The target is a nucleoside 2-deoxyribosyltransferase from Eubacteriales, an enzyme that moves deoxyribose between nucleobases. The binding site spans helices and loops, mixing lysines with aromatic and aliphatic side chains.

Target sequence: MDRIYVAGFDVFYPDWKGKRYFEYQELCRKYDFEMQAQKAAPNEGRTLGEKVFLKNIHYIDSSDYVVANLNPFRGREPDSGTCFEIGYAYALGKKIYGYLEDGRTMMEKTGAGTDEQGFTVEDFDMPVNLMLGCSMTVIPGDLEHCLEQIREREQAERRV

Starting nanobody (VHH): QVQLVESGGGMVQPGGSLRLSCAASGFSISSKTLSWVRRAPGKGPEWVSTIRGPEGTTSYADSVKGRFTISRDNAKNTLYLQMNSLKPEDTALYYCTAWVSEDPKNPQDAVLYWGQGTQVTVSS

Folding the sequences together gives this model.
Amino acid sequence: MDRIYVAGFDVFYPDWKGKRYFEYQELCRKYDFEMQAQKAAPNEGRTLGEKVFLKNIHYIDSSDYVVANLNPFRGREPDSGTCFEIGYAYALGKKIYGYLEDGRTMMEKTGAGTDEQGFTVEDFDMPVNLMLGCSMTVIPGDLEHCLEQIREREQAERRV
Amino acid sequence: QVQLVESGGGMVQPGGSLRLSCAASGFSISSKTLSWVRRAPGKGPEWVSTIRGPEGTTSYADSVKGRFTISRDNAKNTLYLQMNSLKPEDTALYYCTAWVSEDPKNPQDAVLYWGQGTQVTVSS
């Protein structure tokens, strides 16, 4: 069973440690993924933040796949911690997929060539910043659809 | 050392009732997030119910709403699941789970612990 790291702001939902955690785990299992379970963090980290950081790094290290929630969090962009995790996973050569509901291009989302603060809007025909769009496969839809697409795309690749 | 020990399982006829207990040791269950999760033969874990926070906020899977009640006794450090109107599809190994920090100074570094489970069998 392939190991998968589920990245995203989802950990901030009030029900993350209850219903949502177990539902995500079952979704992963339905598509033959083992969602990375809790591991003991190295005690070498001194602060709570450092221990959590090292724990998440170890989850990514031990995963074959990363699936990332790219929906906006605290603004227009995806969660910044998730973006870091994508970059780390990319450097390790992990198989990375991301999902979001609004698949329109960055240009389409703003409706203009500049945003409300006057910054120019990138025009690379991507629904997210190019660093994210070029480092992974982006699947419009929800987590379940993304997991399904990973397996369907792998089967199509094997037939070639 | 964190331990969760389930008890109260057994065989019961459809429509019957059982009360499961989960005795916790090595941490206080007060304000923690605890869940019941079940596994039917040949299937993966299925979330049943959660109790969380100091107020004891509860939630239930649709398949058990109105029939099951999760509760806890902080003085006895014990989690409960009252199961009424039991059906054959409720047959499963029932696990108690808890999110517990291994470092009391770092409560946000919690790890999920599982008990060994208690078998519930509803004979049709």
């Amino acid at each position: 069973m392939d190991r998968i790291y589920v990245a995203g702001f989802d950990v901030f939902y009030p029900d993350w440690k209850g219903k949502r955690y177990f539902e995500y785990q079952e979704l992963c299992r339905k598509y033959d993924f083992e969602m990375q379970a809790q591991k003991a963090a190295p005690n070498e980290g001194r602060t709570l933040g450092e221990k959590v950081f090292l724990k998440n790094i170890h989850y990514i290290d031990s995963s074959d796949y990363v699936v990332a929630n790219l929906n906006p969090f605290r603004g227009r962009e995806p969660d910044s911690g998730t973006c870091f995790e994508i970059g780390y996973a990319y450097a390790l050569g992990k198989k990375i997929y991301g999902y979001l509901e609004d698949g329109r291009t960055m240009m389409e989302k703003t409706g203009a060539g500049t945003d409300e603060q006057g910054f120019t809007v990138e025009d690379f025909d991507m629904p997210v910043n190019l660093m994210l769009g070029c480092s992974m496969t982006v699947i419009p839809g929800d987590l379940e659809h993304c997991l399904e697409q990973i397996r369907e795309r792998e089967q199509a690749e094997r037939r070639v | 050392q964190v331990q969760l020990v389930e008890s109260g399982g057994g065989m019961v006829q459809p429509g019957g009732s059982l009360r499961l207990s989960c005795a916790a040791s090595g941490f206080s269950i007060s304000s923690k997030t605890l869940s019941w999760v079940r596994r039917a033969p040949g299937k993966g874990p299925e979330w049943v119910s959660t109790i969380r926070g100091p107020e004891g906020t509860t939630s239930y899977a649709d398949s058990v709403k109105g029939r099951f009640t999760i509760s806890r006794d902080n003085a006895k450090n014990t989690l409960y699941l009252q199961m009424n109107s039991l059906k054959p599809e409720d047959t499963a190994l029932y696990y108690c789970t808890a999110w517990v920090s291994e470092d009391p100074k770092n409560p946000q570094d919690a790890v999920l612990y599982w008990g060994q489970g208690t078998q519930v069998t509803v004979s049709s």

Numbering runs sequentially along each chain rather than following an antibody scheme, and all mutations are in the binder. Every structure here is predicted, and every outcome is computed from it rather than measured.

## Round 1

Q: What do R52T in CDR2 and W99Q in CDR3 do together?

A: Predicted affinity decreases sharply, and the binder can no longer be placed reliably. R52 only grazes target P14, whereas W99 lies against target K17, Y21 and Q38 and hydrogen-bonds to the K17 backbone. Losing that broad ring probably contributes.

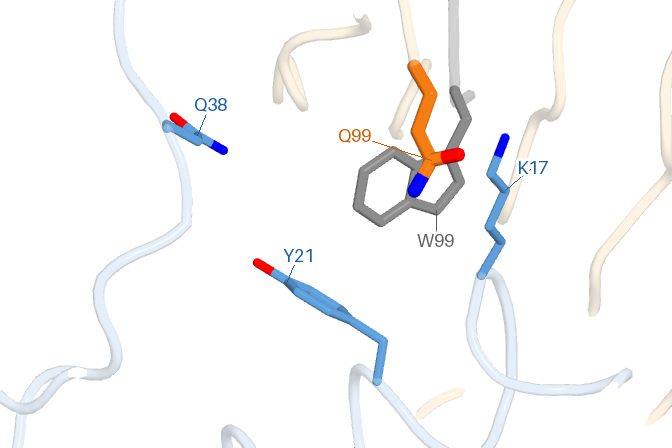
W99Q near target K17, Y21 and Q38, with the old side chain gray, the new one orange and target residues blue. The close-ups each come from a single predicted structure, whose polar contacts are dashed; only those that persist from model to model count as bonds in the text.

## Round 2

Q: How do the CDR3 mutations D103Y, D109N, A110H and L112F fare?

A: They greatly decrease predicted affinity, leaving no trustworthy complex. The set removes the acids that pair with target K51 and K55, enlarges a small alanine, and alters a leucine resting on target Y21 and F22. No single cause can be isolated.

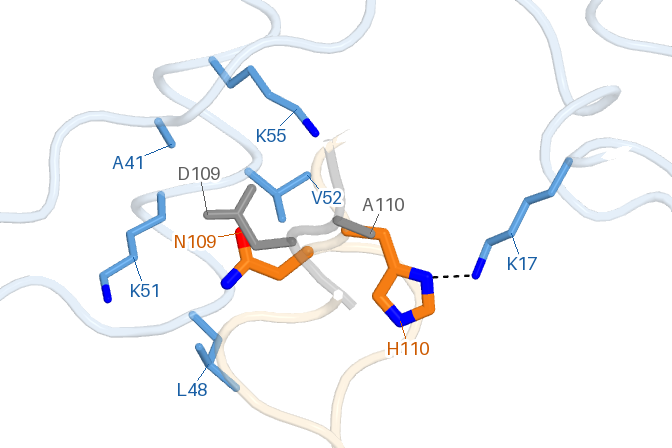
D109N and A110H near target K17, K51 and K55.

## Round 3

Q: What follows from T50Q in CDR2 with W99L?

A: A large decrease in predicted affinity follows, and the binding geometry becomes uncertain. T50 sits against target G18, where glutamine may be too long. Leucine stays hydrophobic but cannot donate tryptophan's side-chain hydrogen bond. Either change could be responsible.

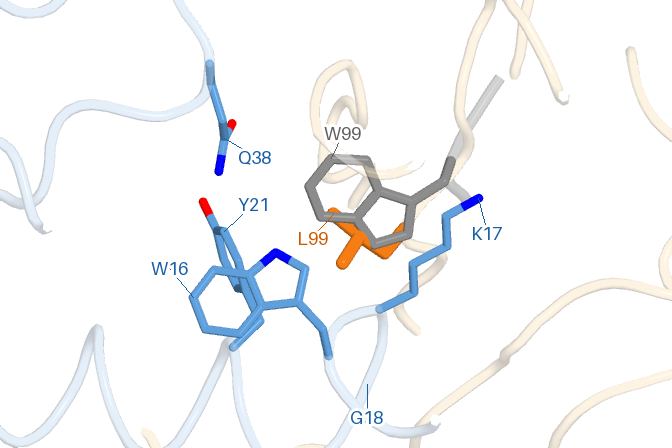
W99L near target K17, Y21 and Q38.

## Round 4

Q: What is the effect of S35F in CDR1?

A: Predicted affinity decreases steeply, with no dependable pose. S35 is one of several binder residues surrounding target F22, so an added ring probably overcrowds the space.

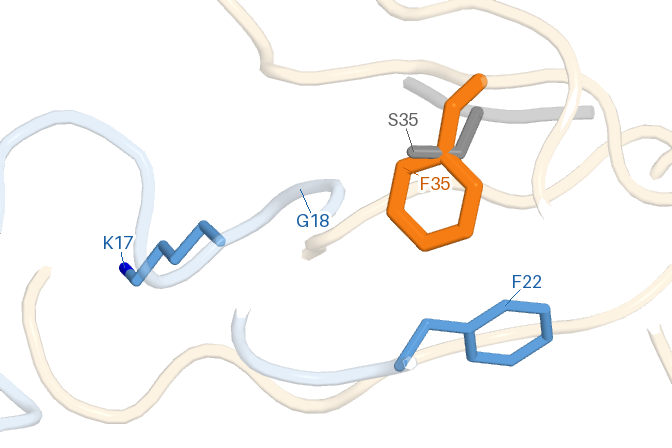
S35F beside target K17, G18 and F22.

## Round 5

Q: What happens with E55G in CDR2 and V111T in CDR3?

A: Predicted affinity is essentially unchanged. Binder position 55 makes no lasting contact in either form, and T111 only brushes target Q38, against which valine rests. That contact seems to matter little, and neither mutation is kept.

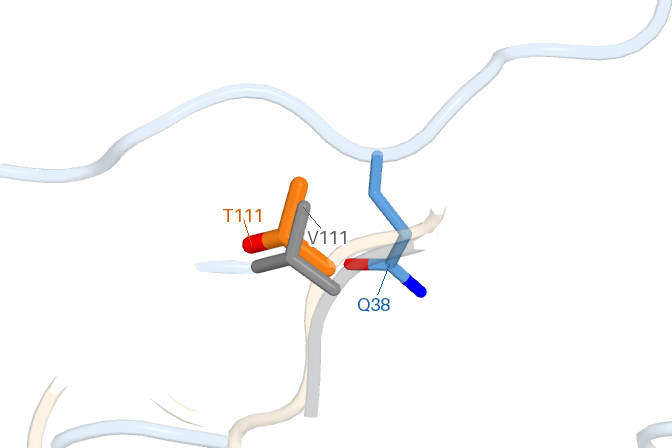
V111T beside target Q38.

## Round 6

Q: How does T97W, at the base of CDR3, fare?

A: It decreases predicted affinity. Tryptophan meets target F22 as threonine does, but binder L112 and W114 lose their hold on that ring. The bulkier residue appears to displace its neighbors.

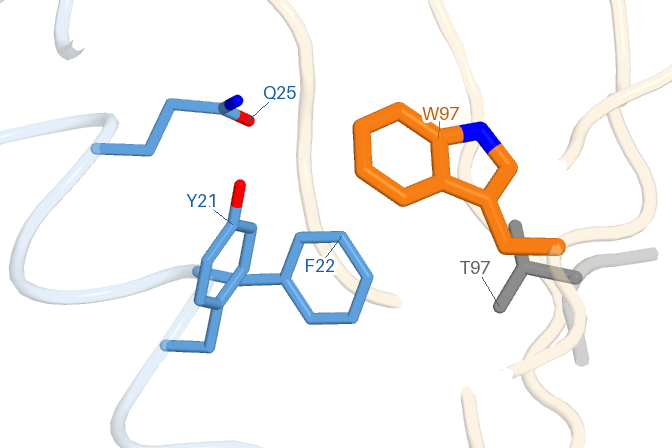
T97W near target Y21, F22 and Q25.

## Round 7

Q: What does W99Q do alone?

A: Predicted affinity decreases. Glutamine still touches target K17 and hydrogen-bonds to Q38 and the G18 backbone, while binder S101 and L112 also gain hydrogen bonds. These apparently cannot replace tryptophan's packing, notably against target Y21. The loss is milder than in round 1, suggesting that R52T adds harm there.

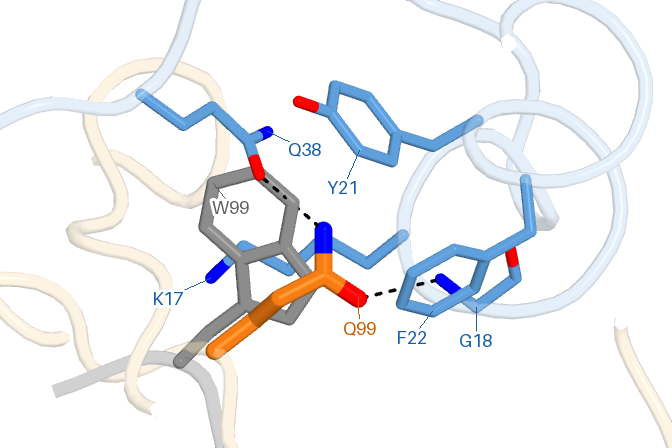
W99Q among target K17, G18, Y21 and Q38.

## Round 8

Q: What comes of pairing N106S with V111T in CDR3?

A: Predicted affinity holds about level. Serine keeps asparagine's contact with target L48, and losing valine's contact with target Q38 again seems inexpensive. The starting sequence remains the working design.

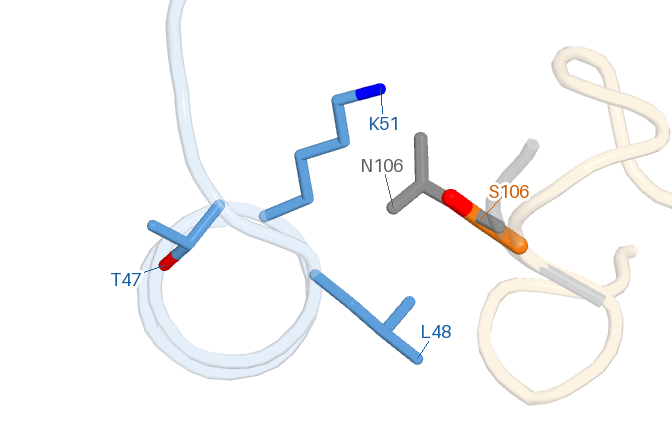
N106S near target T47, L48 and K51.

## Round 9

Q: What is the effect of Q108E in CDR3?

A: Predicted affinity increases, and Q108E enters the working design. Glutamine only skims target V52, but the similarly sized, negative glutamate forms a salt bridge with target K17 and rests against L48. Binder D109 trades its salt bridge with target K55 for a backbone hydrogen bond to K17. The added charge plausibly suits this lysine-rich surface.

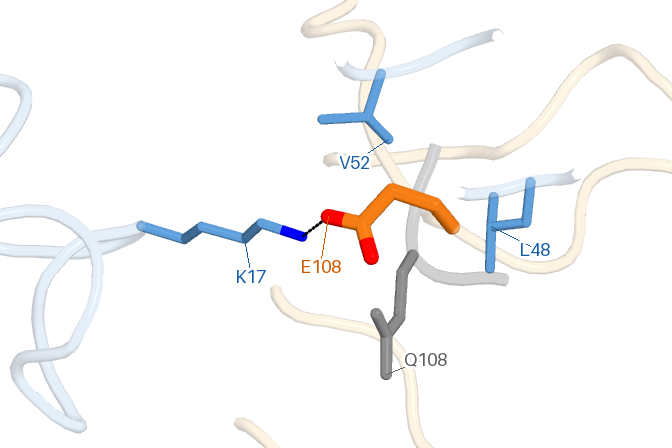
Q108E with target K17, L48 and V52.

## Round 10

Q: How does the working design respond to N106V and V111D?

A: Its predicted affinity decreases sharply, so the pair is dropped. V106 adds target K51 to the existing L48 contact, and D111 engages target K39 more fully than valine. Binder D109 switches from target K17 back to K55, which also bonds to the binder's A110 backbone. These contacts do not readily explain so large a loss.

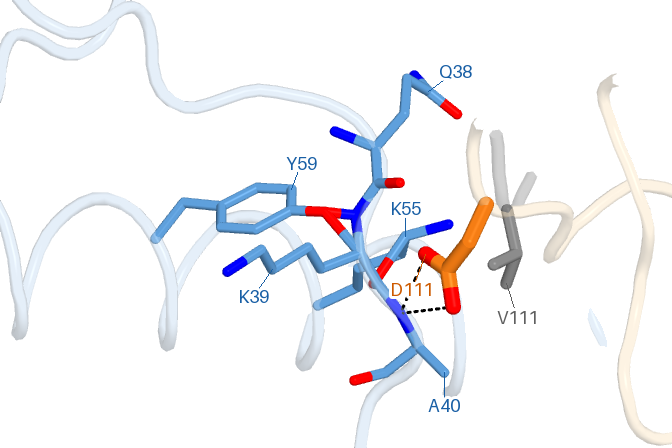
V111D near target Q38, K39 and K55.

## Round 11

Q: What about N106V with A110G?

A: This pair increases predicted affinity and is carried forward. V106 stays against target L48, while the G110 backbone hydrogen-bonds to target K55. Binder E102 reaches target L48 and takes over the K51 salt bridge from binder D103, and binder P107 meets target F12. Glycine's flexibility may let the loop resettle, though neither mutation is tested alone.

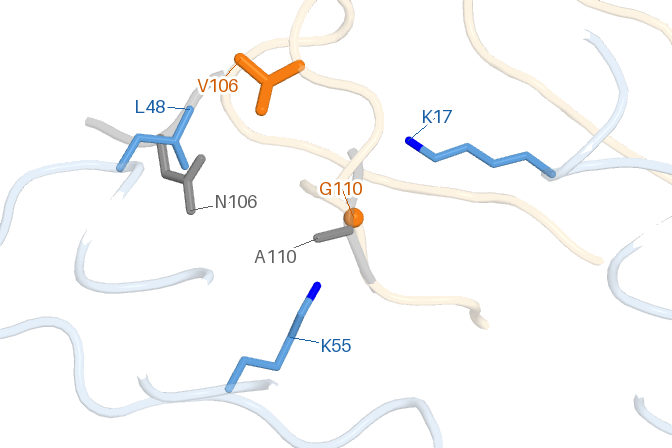
N106V and A110G near target K17, L48 and K55, with the old binder laid onto the new pose.

## Round 12

Q: What do S31G and K32Q in CDR1 do alongside R52S and V111D?

A: Predicted affinity increases, and all four join the working design. The new residues at 31, 32 and 52 make no persistent contact. D111 lies against target K39, where a negative charge may be welcome, and binder S101 gains a hydrogen bond to target K17. Credit cannot be divided, but the contrast with round 10 suggests that context matters.

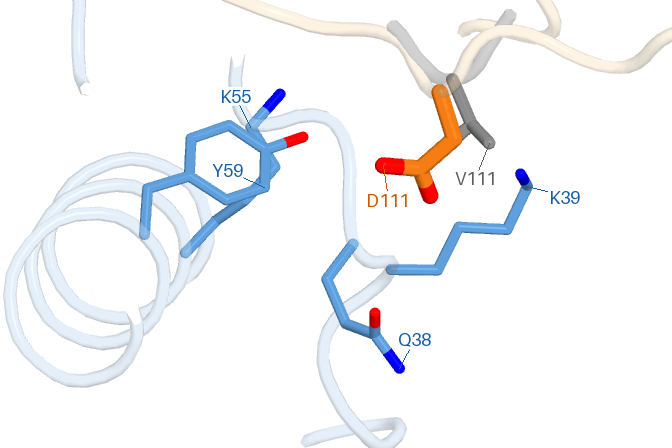
V111D with target Q38, K39, K55 and Y59.

## Round 13

Q: What does S35G do?

A: Predicted affinity barely moves, and serine stays. Glycine gives up the contact with target F22 at little cost. Together with round 4, this suggests that being small matters more here than touching the ring.

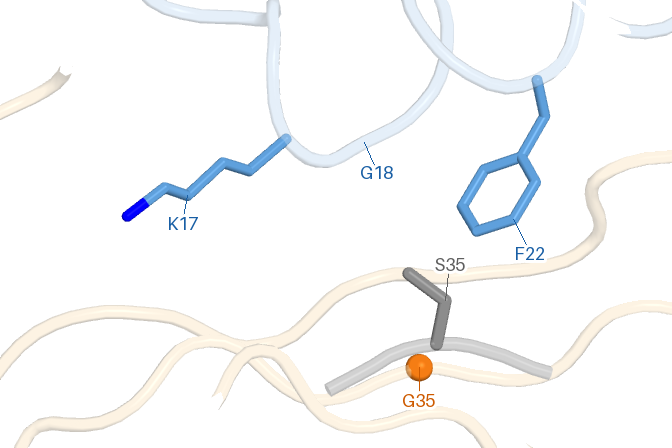
S35G beside target K17, G18 and F22.

## Round 14

Q: How do T33I, V106N, G110S and D111T fare together?

A: The result is a large decrease in predicted affinity. I33 and N106 keep their respective contacts with target K17 and L48, but S110 bonds to target K17 instead of K55, and T111 only grazes K39. Binder T50, S101 and E102 each lose a contact, although D109 regains its salt bridge with target K55. The loop seems to shift unfavorably.

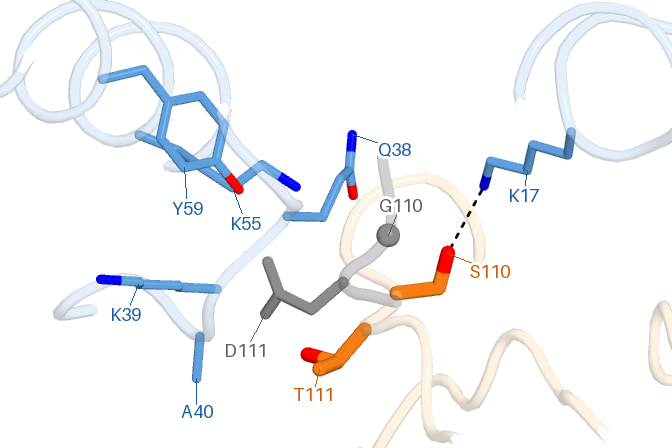
D111T and G110S near target K17, K39 and K55.

## Round 15

Q: What follows from D103I and P107I in CDR3?

A: Predicted affinity decreases. I103 gains contact with target L48, but I107 reaches only F12 where proline covers target V11 and F12. Binder S101, E102 and E108 also lose contacts. Proline's rigid ring may help shape the loop, though its role is not isolated.

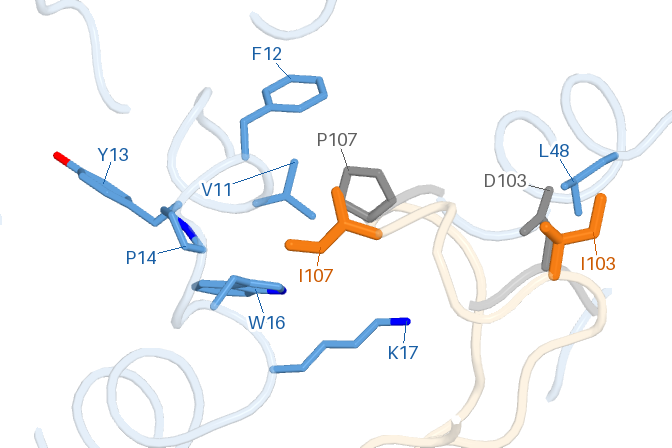
P107I and D103I near target V11, F12 and L48.

## Round 16

Q: What happens with S35Y, T50Q, P107T and Y113M?

A: Predicted affinity decreases heavily, and no reliable arrangement emerges. The original residues touch target F22, G18, the V11 and F12 pair, and K39, respectively. Crowding by tyrosine would echo round 4, but any of the four may contribute.

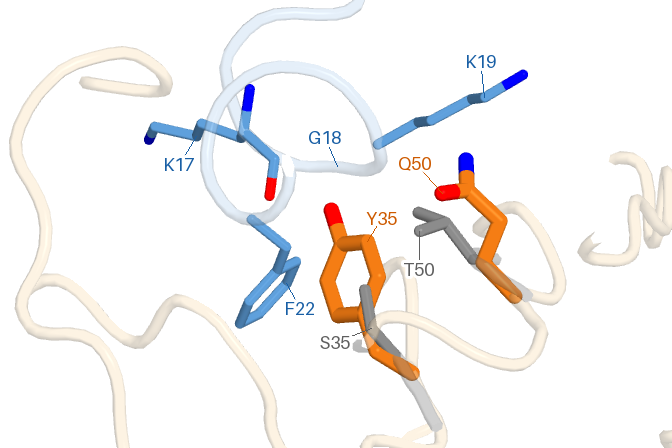
S35Y and T50Q near target G18, K19 and F22.

## Round 17

Q: What does D111T do alone?

A: It leaves predicted affinity about the same, and aspartate is retained. Threonine also rests against target K39, so the charge appears dispensable, and this mutation alone is unlikely to explain round 14.

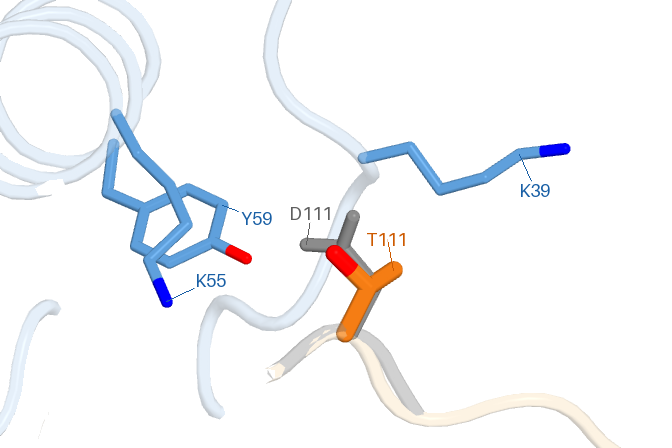
D111T near target K39, K55 and Y59.

## The final design

The best design comes from round 12 and carries S31G, K32Q, R52S, N106V, Q108E, A110G and V111D. Its predicted affinity is far above that of the start, and its interface is modelled with confidence.

Final sequence: QVQLVESGGGMVQPGGSLRLSCAASGFSISGQTLSWVRRAPGKGPEWVSTISGPEGTTSYADSVKGRFTISRDNAKNTLYLQMNSLKPEDTALYYCTAWVSEDPKVPEDGDLYWGQGTQVTVSS

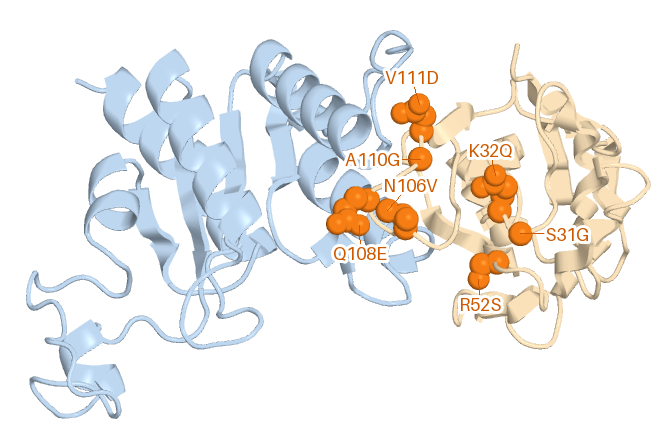
The final complex, with the target pale blue, the binder pale orange and side chains that differ from the start as orange spheres.

## What the target wants

The predictions favor a snug enclosure for target F22, built from binder V37, W47, T97, L112 and W114, with a small residue at 35. Beside it, they favor tryptophan at binder position 99, spanning target K17 and Y21.

Further along CDR3, they favor E108 and the V106 and G110 pair, with P107 retained. This stretch covers target V11, F12, L48 and V52 and offers backbone hydrogen bonds to target K17 and K55, while binder E102 pairs with target K51. E108's initial salt bridge is absent from the final model, so its value may extend beyond charge. Binder position 111 accepts aspartate or threonine.

The predictions argue against large rings at binder positions 35 and 97, replacing W99, and combinations that disturb the contacts of the CDR3 loop.